Researcher: The binder covers a largely nonpolar, strand-rich surface of a BclA C-terminal domain-containing protein from Sporolactobacillaceae.

The target sequence, possibly one domain of the protein, is: MVDLAVTGTPIPLPLTAPILVTECVRISPTGGLIVQEAGDYLIQFTASVLVVSATGGLSVYADSRFLGNAGPLSALGLANFAQIVRLKEGDLIQVVAEGPIAAGVLGQGTLTVARLG

The starting design, a 94-residue minibinder, is: GPPVYEEDPRDPDALRRVIARKREEIAAYERRYAEAARDPNTPEIILLFLLAIIAHNRQHLATLEAFLEAMGDKGIPPPVILRMPPFDLDDLLQ

How do they meet?

Modeller: Every structure and every effect on binding here is a model's prediction, with no assay behind it. The binder's second helix lies across the target's strands, near T46, S48, Q108 and T110. Binder residues 80 to 83 form a strand that pairs with the target's backbone at T16, A17, I19 and L20 on one side and L111 and V113 on the other. Every swap is in the binder and is compared with the running best.

Researcher: What does the first trial, P9G/V80K, do?

Modeller: It is predicted to strengthen binding. In a binder loop, P9 rests against target T22, whereas G9 makes a backbone hydrogen bond with V21, as binder E7 now does too. Glycine has the backbone NH and flexibility that proline lacks, which may let the loop settle. On the binder strand, K80 gives up valine's contacts with target V21, T22 and V113 but still touches V25 and L33 and keeps the backbone bond to V113. Neither swap can be credited alone, and both carry forward.

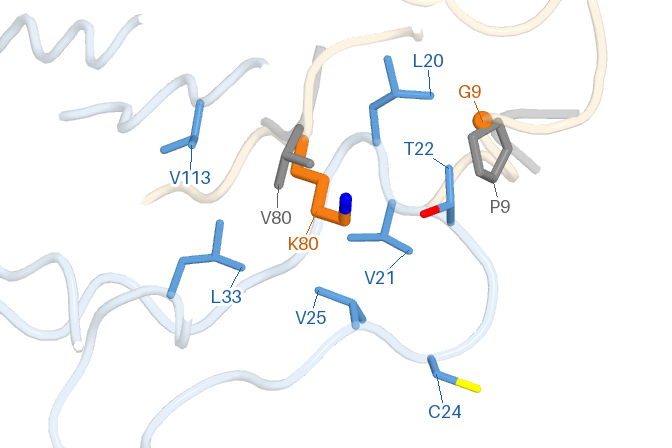
V80K and P9G near target V21, T22, V25 and L33, with old side chains gray, new ones orange and target residues blue. Here and below, any dashes link polar atoms that lie close in one sampled model; the text goes by what most predictions agree on, which may be fewer bonds.

Researcher: And H56T/L82W/P85T?

Modeller: That brings a large predicted loss. From the second helix, H56 hydrogen-bonds to target T46 and reaches Q108 to T110; the shorter threonine does neither. L82 sits among target L15, P18, I27, G32 and L33, and tryptophan trades L15 and G32 for A17 and V21, suggesting a different fit. T85 exchanges proline's contact with target P14 for a backbone bond to M1. The blame can't be divided.

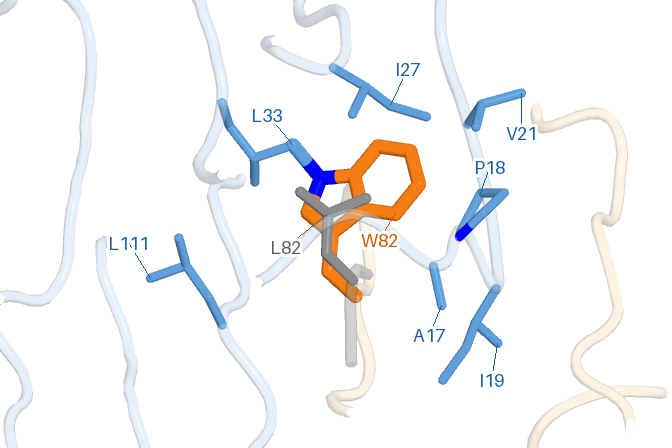
L82W among target A17, P18, V21, I27 and L33.

Researcher: How does F49K/R83K/M84L fare?

Modeller: It outperforms the running best in silico, and all three swaps carry forward. K83 keeps arginine's contacts with target A17 and I19, though not the backbone bond to T16. Just past the strand, L84 occupies much the same hydrophobic site as methionine, by target V2, P14, L15 and L106. On the helix, K49 retains only L50 from phenylalanine's broad patch. Binder H60 and T63 gain hydrogen bonds to target T110 and Q44, but the source of the improvement is uncertain.

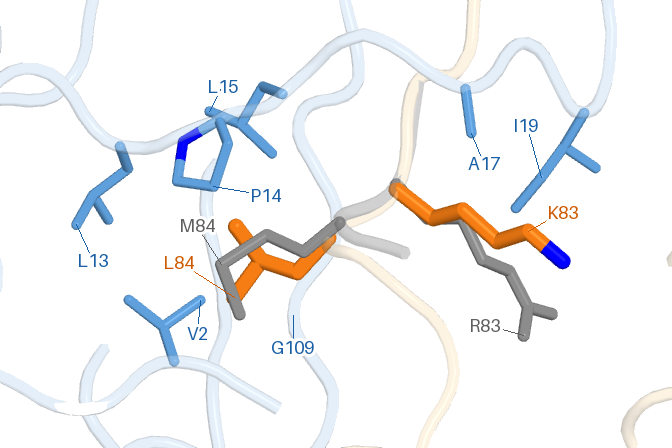
M84L and R83K beside target V2, P14, L15, A17 and I19.

Researcher: What about K49F/F67L?

Modeller: Predicted affinity is higher. Where lysine touches only target L50, the restored ring also covers S48, V49, L76 and G107, a mostly nonpolar patch. Farther along the helix, L67 keeps phenylalanine's contacts with target L42 and A114 and lets go of T112. The ring at 49 is a plausible contributor, though it isn't tested alone. This becomes the running best.

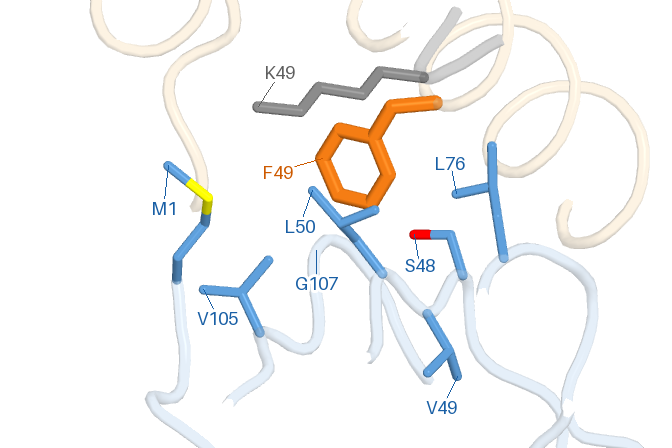
K49F against target S48, V49, L50, L76 and G107.

Researcher: What happens with E6V/L82K?

Modeller: The design is predicted to bind far more weakly, and its pose shifts. K82 has no stable contact with the target, while V6 leaves target P18 and takes over the backbone pairing with L111 and V113. Binder E7 and G9 lose their backbone bonds, and binder R10 ends up near the like-charged target R115. Burying a charge in leucine's hydrophobic pocket would be costly, which may explain the rearrangement.

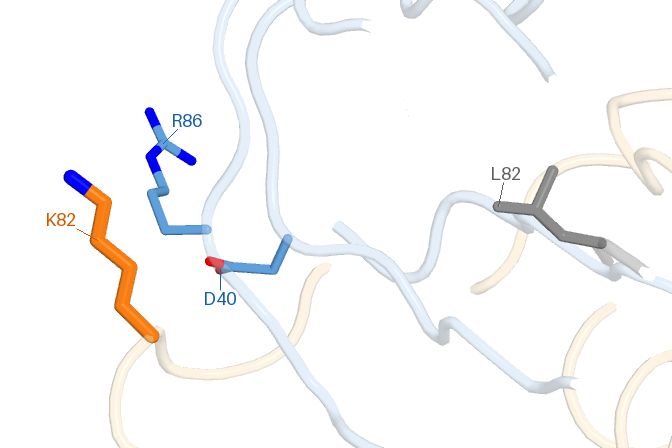
L82K with target D40 and R86, the old binder laid onto the new pose.

Researcher: And I53F/A55R, on the second helix?

Modeller: Predicted binding is essentially unchanged. F53 adds target Q108 to isoleucine's contact with S48, but binder F49 loses S48, V49 and L76, so the changes may cancel. R55, like alanine, only grazes the target around L78. Neither swap is kept.

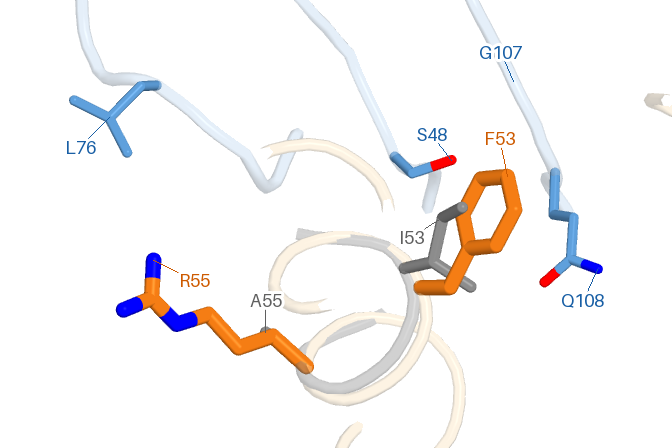
I53F and A55R near target S48, L76, G107 and Q108.

Researcher: Where does L64Q/L67M/K80E land?

Modeller: It underperforms in silico. Q64 hydrogen-bonds to target T112, which leucine hardly reaches, but binder H60 loses its own bond there. M67 keeps target A114 and drops L42. E80 reverses the charge while preserving lysine's contacts and adding V21. The new hydrogen bond may simply replace an existing one, and no single cause stands out.

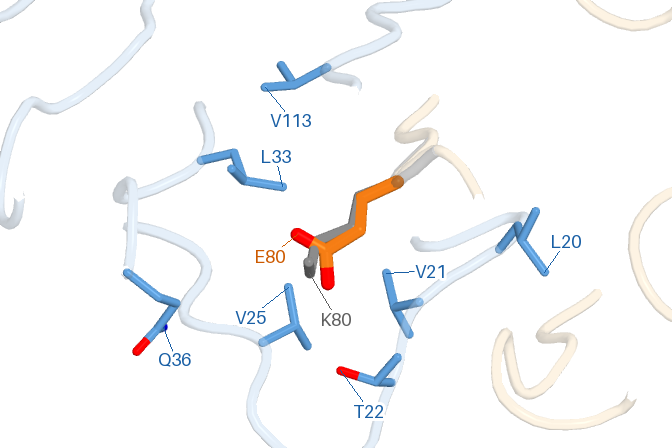
K80E near target V21, V25, L33 and V113.

Researcher: What comes of A14Y/L82F?

Modeller: Predicted affinity is much lower. Y14, on the first helix, lies against target L20, which alanine only brushes, but binder L15 loses that contact and E7 loses its backbone bonds. F82, like tryptophan, gains target V21 and misses L15 and G32. The pocket may be the wrong shape for a ring, although tyrosine could also be displacing the loop.

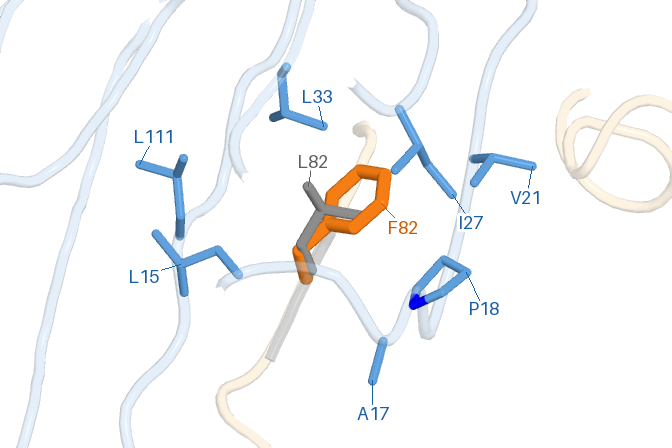
L82F among target L15, P18, V21, I27 and L33.

Researcher: And L82V/K83L?

Modeller: It is predicted to weaken binding sharply. V82 still touches target L15, I27 and L33, but exchanges P18 and G32 for A17 and L111. L83 stays on target I19 and trades side-chain contact with A17 for T110, while binder H60 loses its hydrogen bond to T110. Being hydrophobic may not be enough at 82, but the contacts don't explain so large a drop.

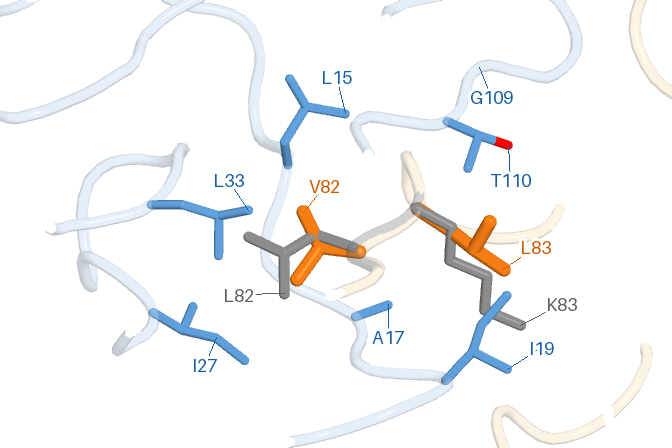
L82V and K83L by target L15, A17, I19, I27, L33 and T110.

Researcher: How about E7D/H60Q?

Modeller: The result is a predicted loss. E7 makes backbone bonds with target I19 and V21, whereas D7 scarcely touches V21. On the helix, Q60 still rests on target T110 but lacks histidine's hydrogen bonds to T110 and T112. Both swaps look conservative, yet each removes bonds that depend on precise geometry, so either could be responsible.

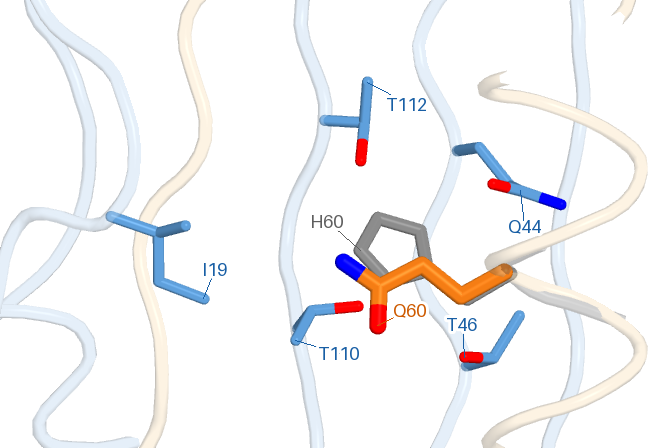
H60Q beside target T46, T110 and T112.

Researcher: What does E6N/L48M/L82A give?

Modeller: This variant is predicted to bind more weakly. A82 keeps the backbone bond to target L111 and touches L15 and L33, but cannot reach P18, I27 or G32, probably leaving the pocket underfilled. N6 comes away from target P18, and the backbone bonds of binder E7 and G9 disappear. M48 meets target L76 just as leucine does. The loss is smaller than in the valine trial, so side-chain size at 82 can't be the whole story.

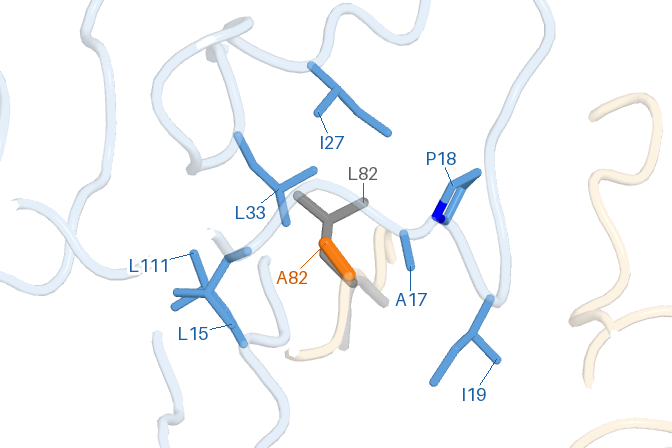
L82A among target L15, P18, I27 and L33.

Researcher: And G9A/H56W?

Modeller: It underperforms the running best in silico. A9 keeps glycine's backbone bond to target V21 and adds contact with L20. W56 covers more of the target, including S48 and L78, but replaces histidine's hydrogen bonds to T46 with one to the backbone of Q108. Perhaps extra surface is a poor substitute for histidine's fit.

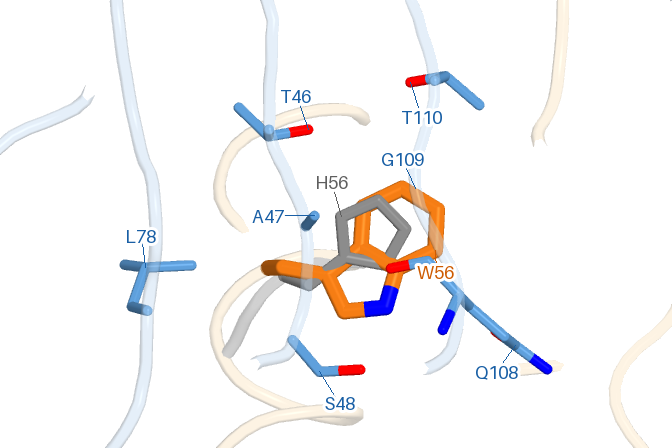
H56W over target T46, S48, L78 and Q108.

Researcher: What about G9I/H56Q?

Modeller: Predicted affinity falls steeply. I9 leans on target T22 without the backbone bond to V21; binder E7 also loses its pairing, and binder R10 its salt bridge to target E23. Q56 preserves the hydrogen bonds to target T46 but no longer touches G109 or T110. A branched residue may disturb the loop, and bonding to T46 may be only part of histidine's job.

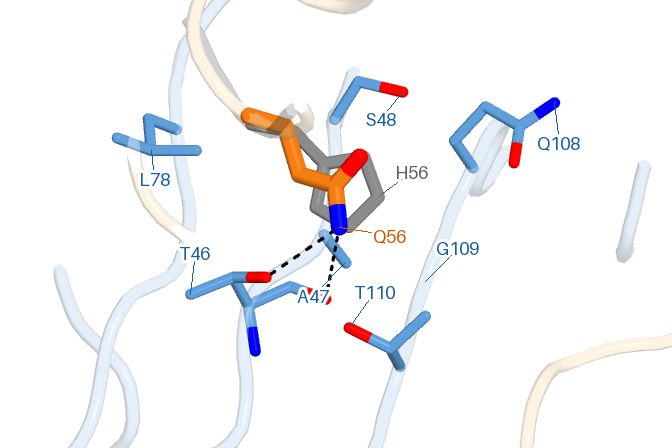
H56Q near target T46, A47, L78 and Q108.

Researcher: How does H56S/P79I compare?

Modeller: It shows a large predicted loss. S56 hydrogen-bonds to target T46 and the backbone of A47, but is too short to reach Q108 to T110. Just before the binder strand, I79 keeps proline's contacts with target L20 and A114 and adds backbone bonding to T22. Binder R10 loses its salt bridge, and binder I76 leaves target L116. Either the small residue at 56 or the rearranged loop could account for it.

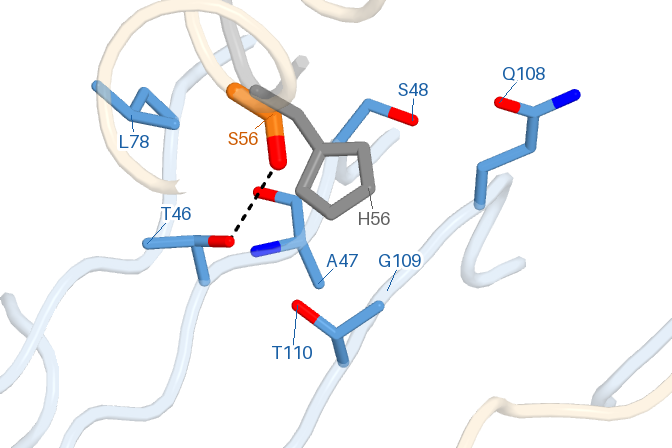
H56S with target T46, A47, Q108 and T110.

Researcher: And T63L/L84Y?

Modeller: Together they are predicted to weaken binding. On the helix, L63 touches target Q44 and T112 but cannot make threonine's hydrogen bond to Q44. Y84 keeps leucine's nonpolar neighbours and hydrogen-bonds to the target backbone from G107 to G109. Binder L67 and P85 lose target L42 and V2, respectively, so accommodating larger side chains may have a cost.

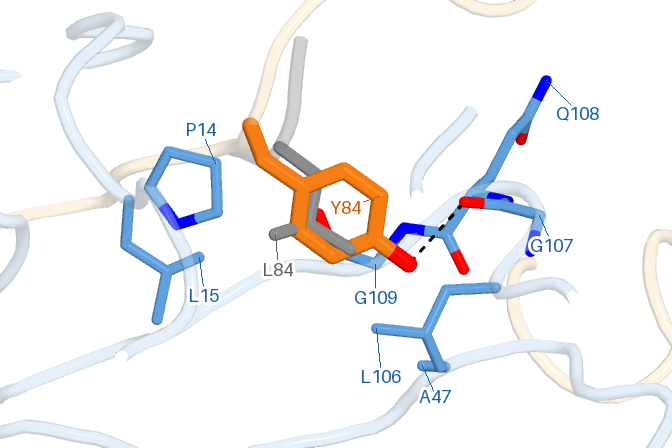
L84Y by target P14, L15 and L106 to G109.

Researcher: What is the outcome of T63I/K83Q?

Modeller: The prediction stays about level, and the running best stands. I63 touches target Q44 without the hydrogen bond, and Q83 reproduces lysine's contacts with target A17 and I19. Neither that bond nor the charge at 83 appears essential, which points tentatively to tyrosine in the previous trial.

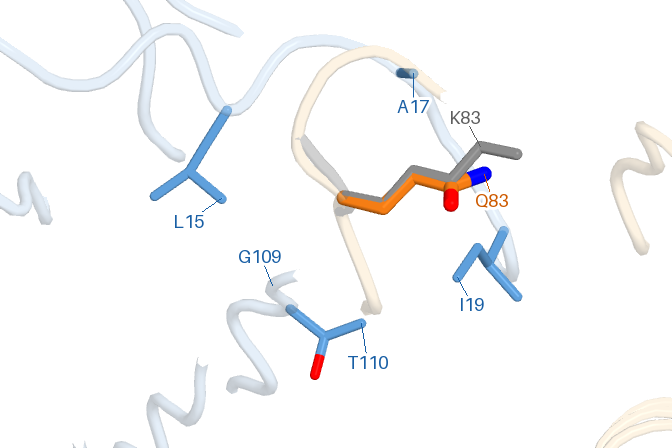
K83Q beside target A17 and I19.

Researcher: What follows from E7Y/P79M?

Modeller: It underperforms by a wide margin in silico. Y7 keeps the backbone bond to target I19 and rests against it, but loses the bond to V21. M79 behaves like isoleucine, staying on target L20 and A114 and bonding to T22, while binder I76 again leaves target L116. Proline may hold this loop in a useful shape, though both of its replacements come with other swaps.

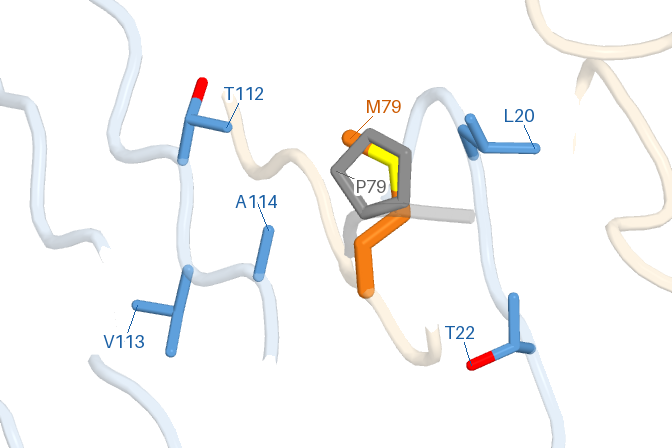
P79M near target L20, T22 and A114.

Researcher: And E7I/K83M?

Modeller: There is no appreciable change in predicted affinity, so neither is adopted. I7 retains the backbone bonds to target I19 and V21 and adds contact with L20. M83 matches lysine at target A17 and I19. At these positions, backbone pairing seems to matter more than charge.

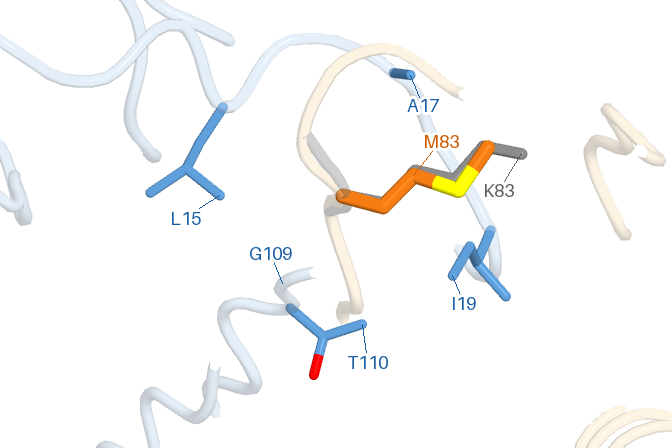
K83M alongside target A17 and I19.

Researcher: What does E7W/L84V do?

Modeller: Binding is predicted to be weaker. W7 loses the backbone pairing and only skims target T22. V84 keeps most of leucine's neighbours and its backbone bond to target G109, but binder P85 loses target V2 and binder H60 its bond to T110. The lost pairing fits the other results at 7, though valine may contribute.

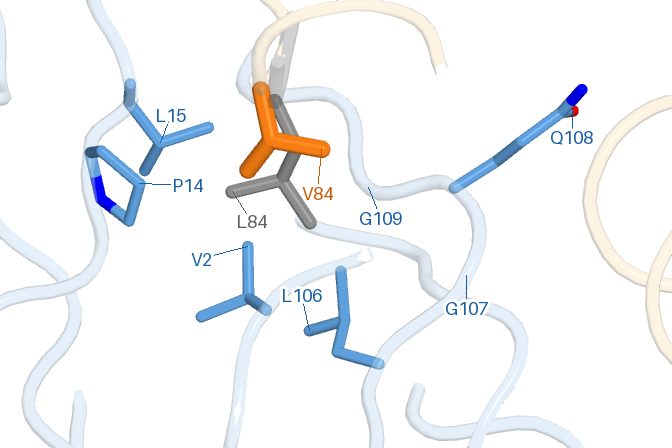
L84V among target V2, P14, L15 and L106.

Researcher: Which design is best overall?

Modeller: The one from the fourth trial, carrying P9G/F67L/V80K/R83K/M84L, with F49 restored. Its modelled interface is confident, and it is predicted to bind far more tightly than the start.

Its sequence is: GPPVYEEDGRDPDALRRVIARKREEIAAYERRYAEAARDPNTPEIILLFLLAIIAHNRQHLATLEALLEAMGDKGIPPPKILKLPPFDLDDLLQ

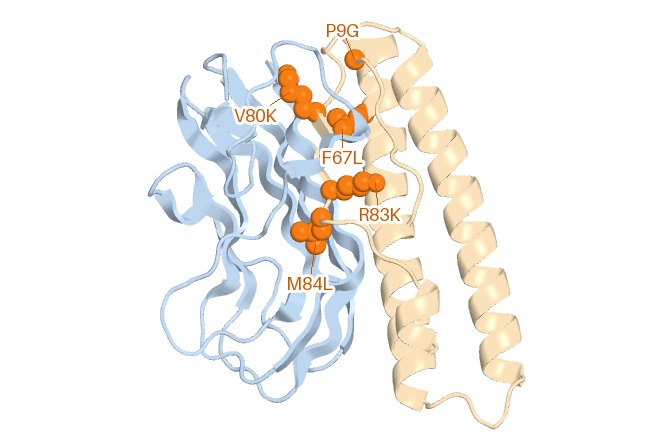
The whole final complex, with the target pale blue, the binder pale orange and side chains that differ from the start as orange spheres.

Researcher: So what does this target want from a binder?

Modeller: Because the swaps come in groups, preferences at single positions are inferences. The predictions favor a binder strand paired along both edges, with leucine at 82 in the pocket of target L15, P18, I27 and L33, leucine at 84 by V2 and L106, and proline at 79. Position 83 accepts lysine, glutamine or methionine. They also favor a loop paired with target I19 and V21, with glycine at 9 and glutamate or isoleucine at 7.

On the helix, they favor phenylalanine at 49 over target L50 and L76, histidine at 56 spanning T46 and Q108 to T110, histidine at 60 bonding to T110 and T112, and leucine at 67 against L42 and A114. They argue against charged, aromatic or smaller residues at 82, replacing either histidine, aromatics at 7 or 84, and any swap that loosens the loop's backbone pairing.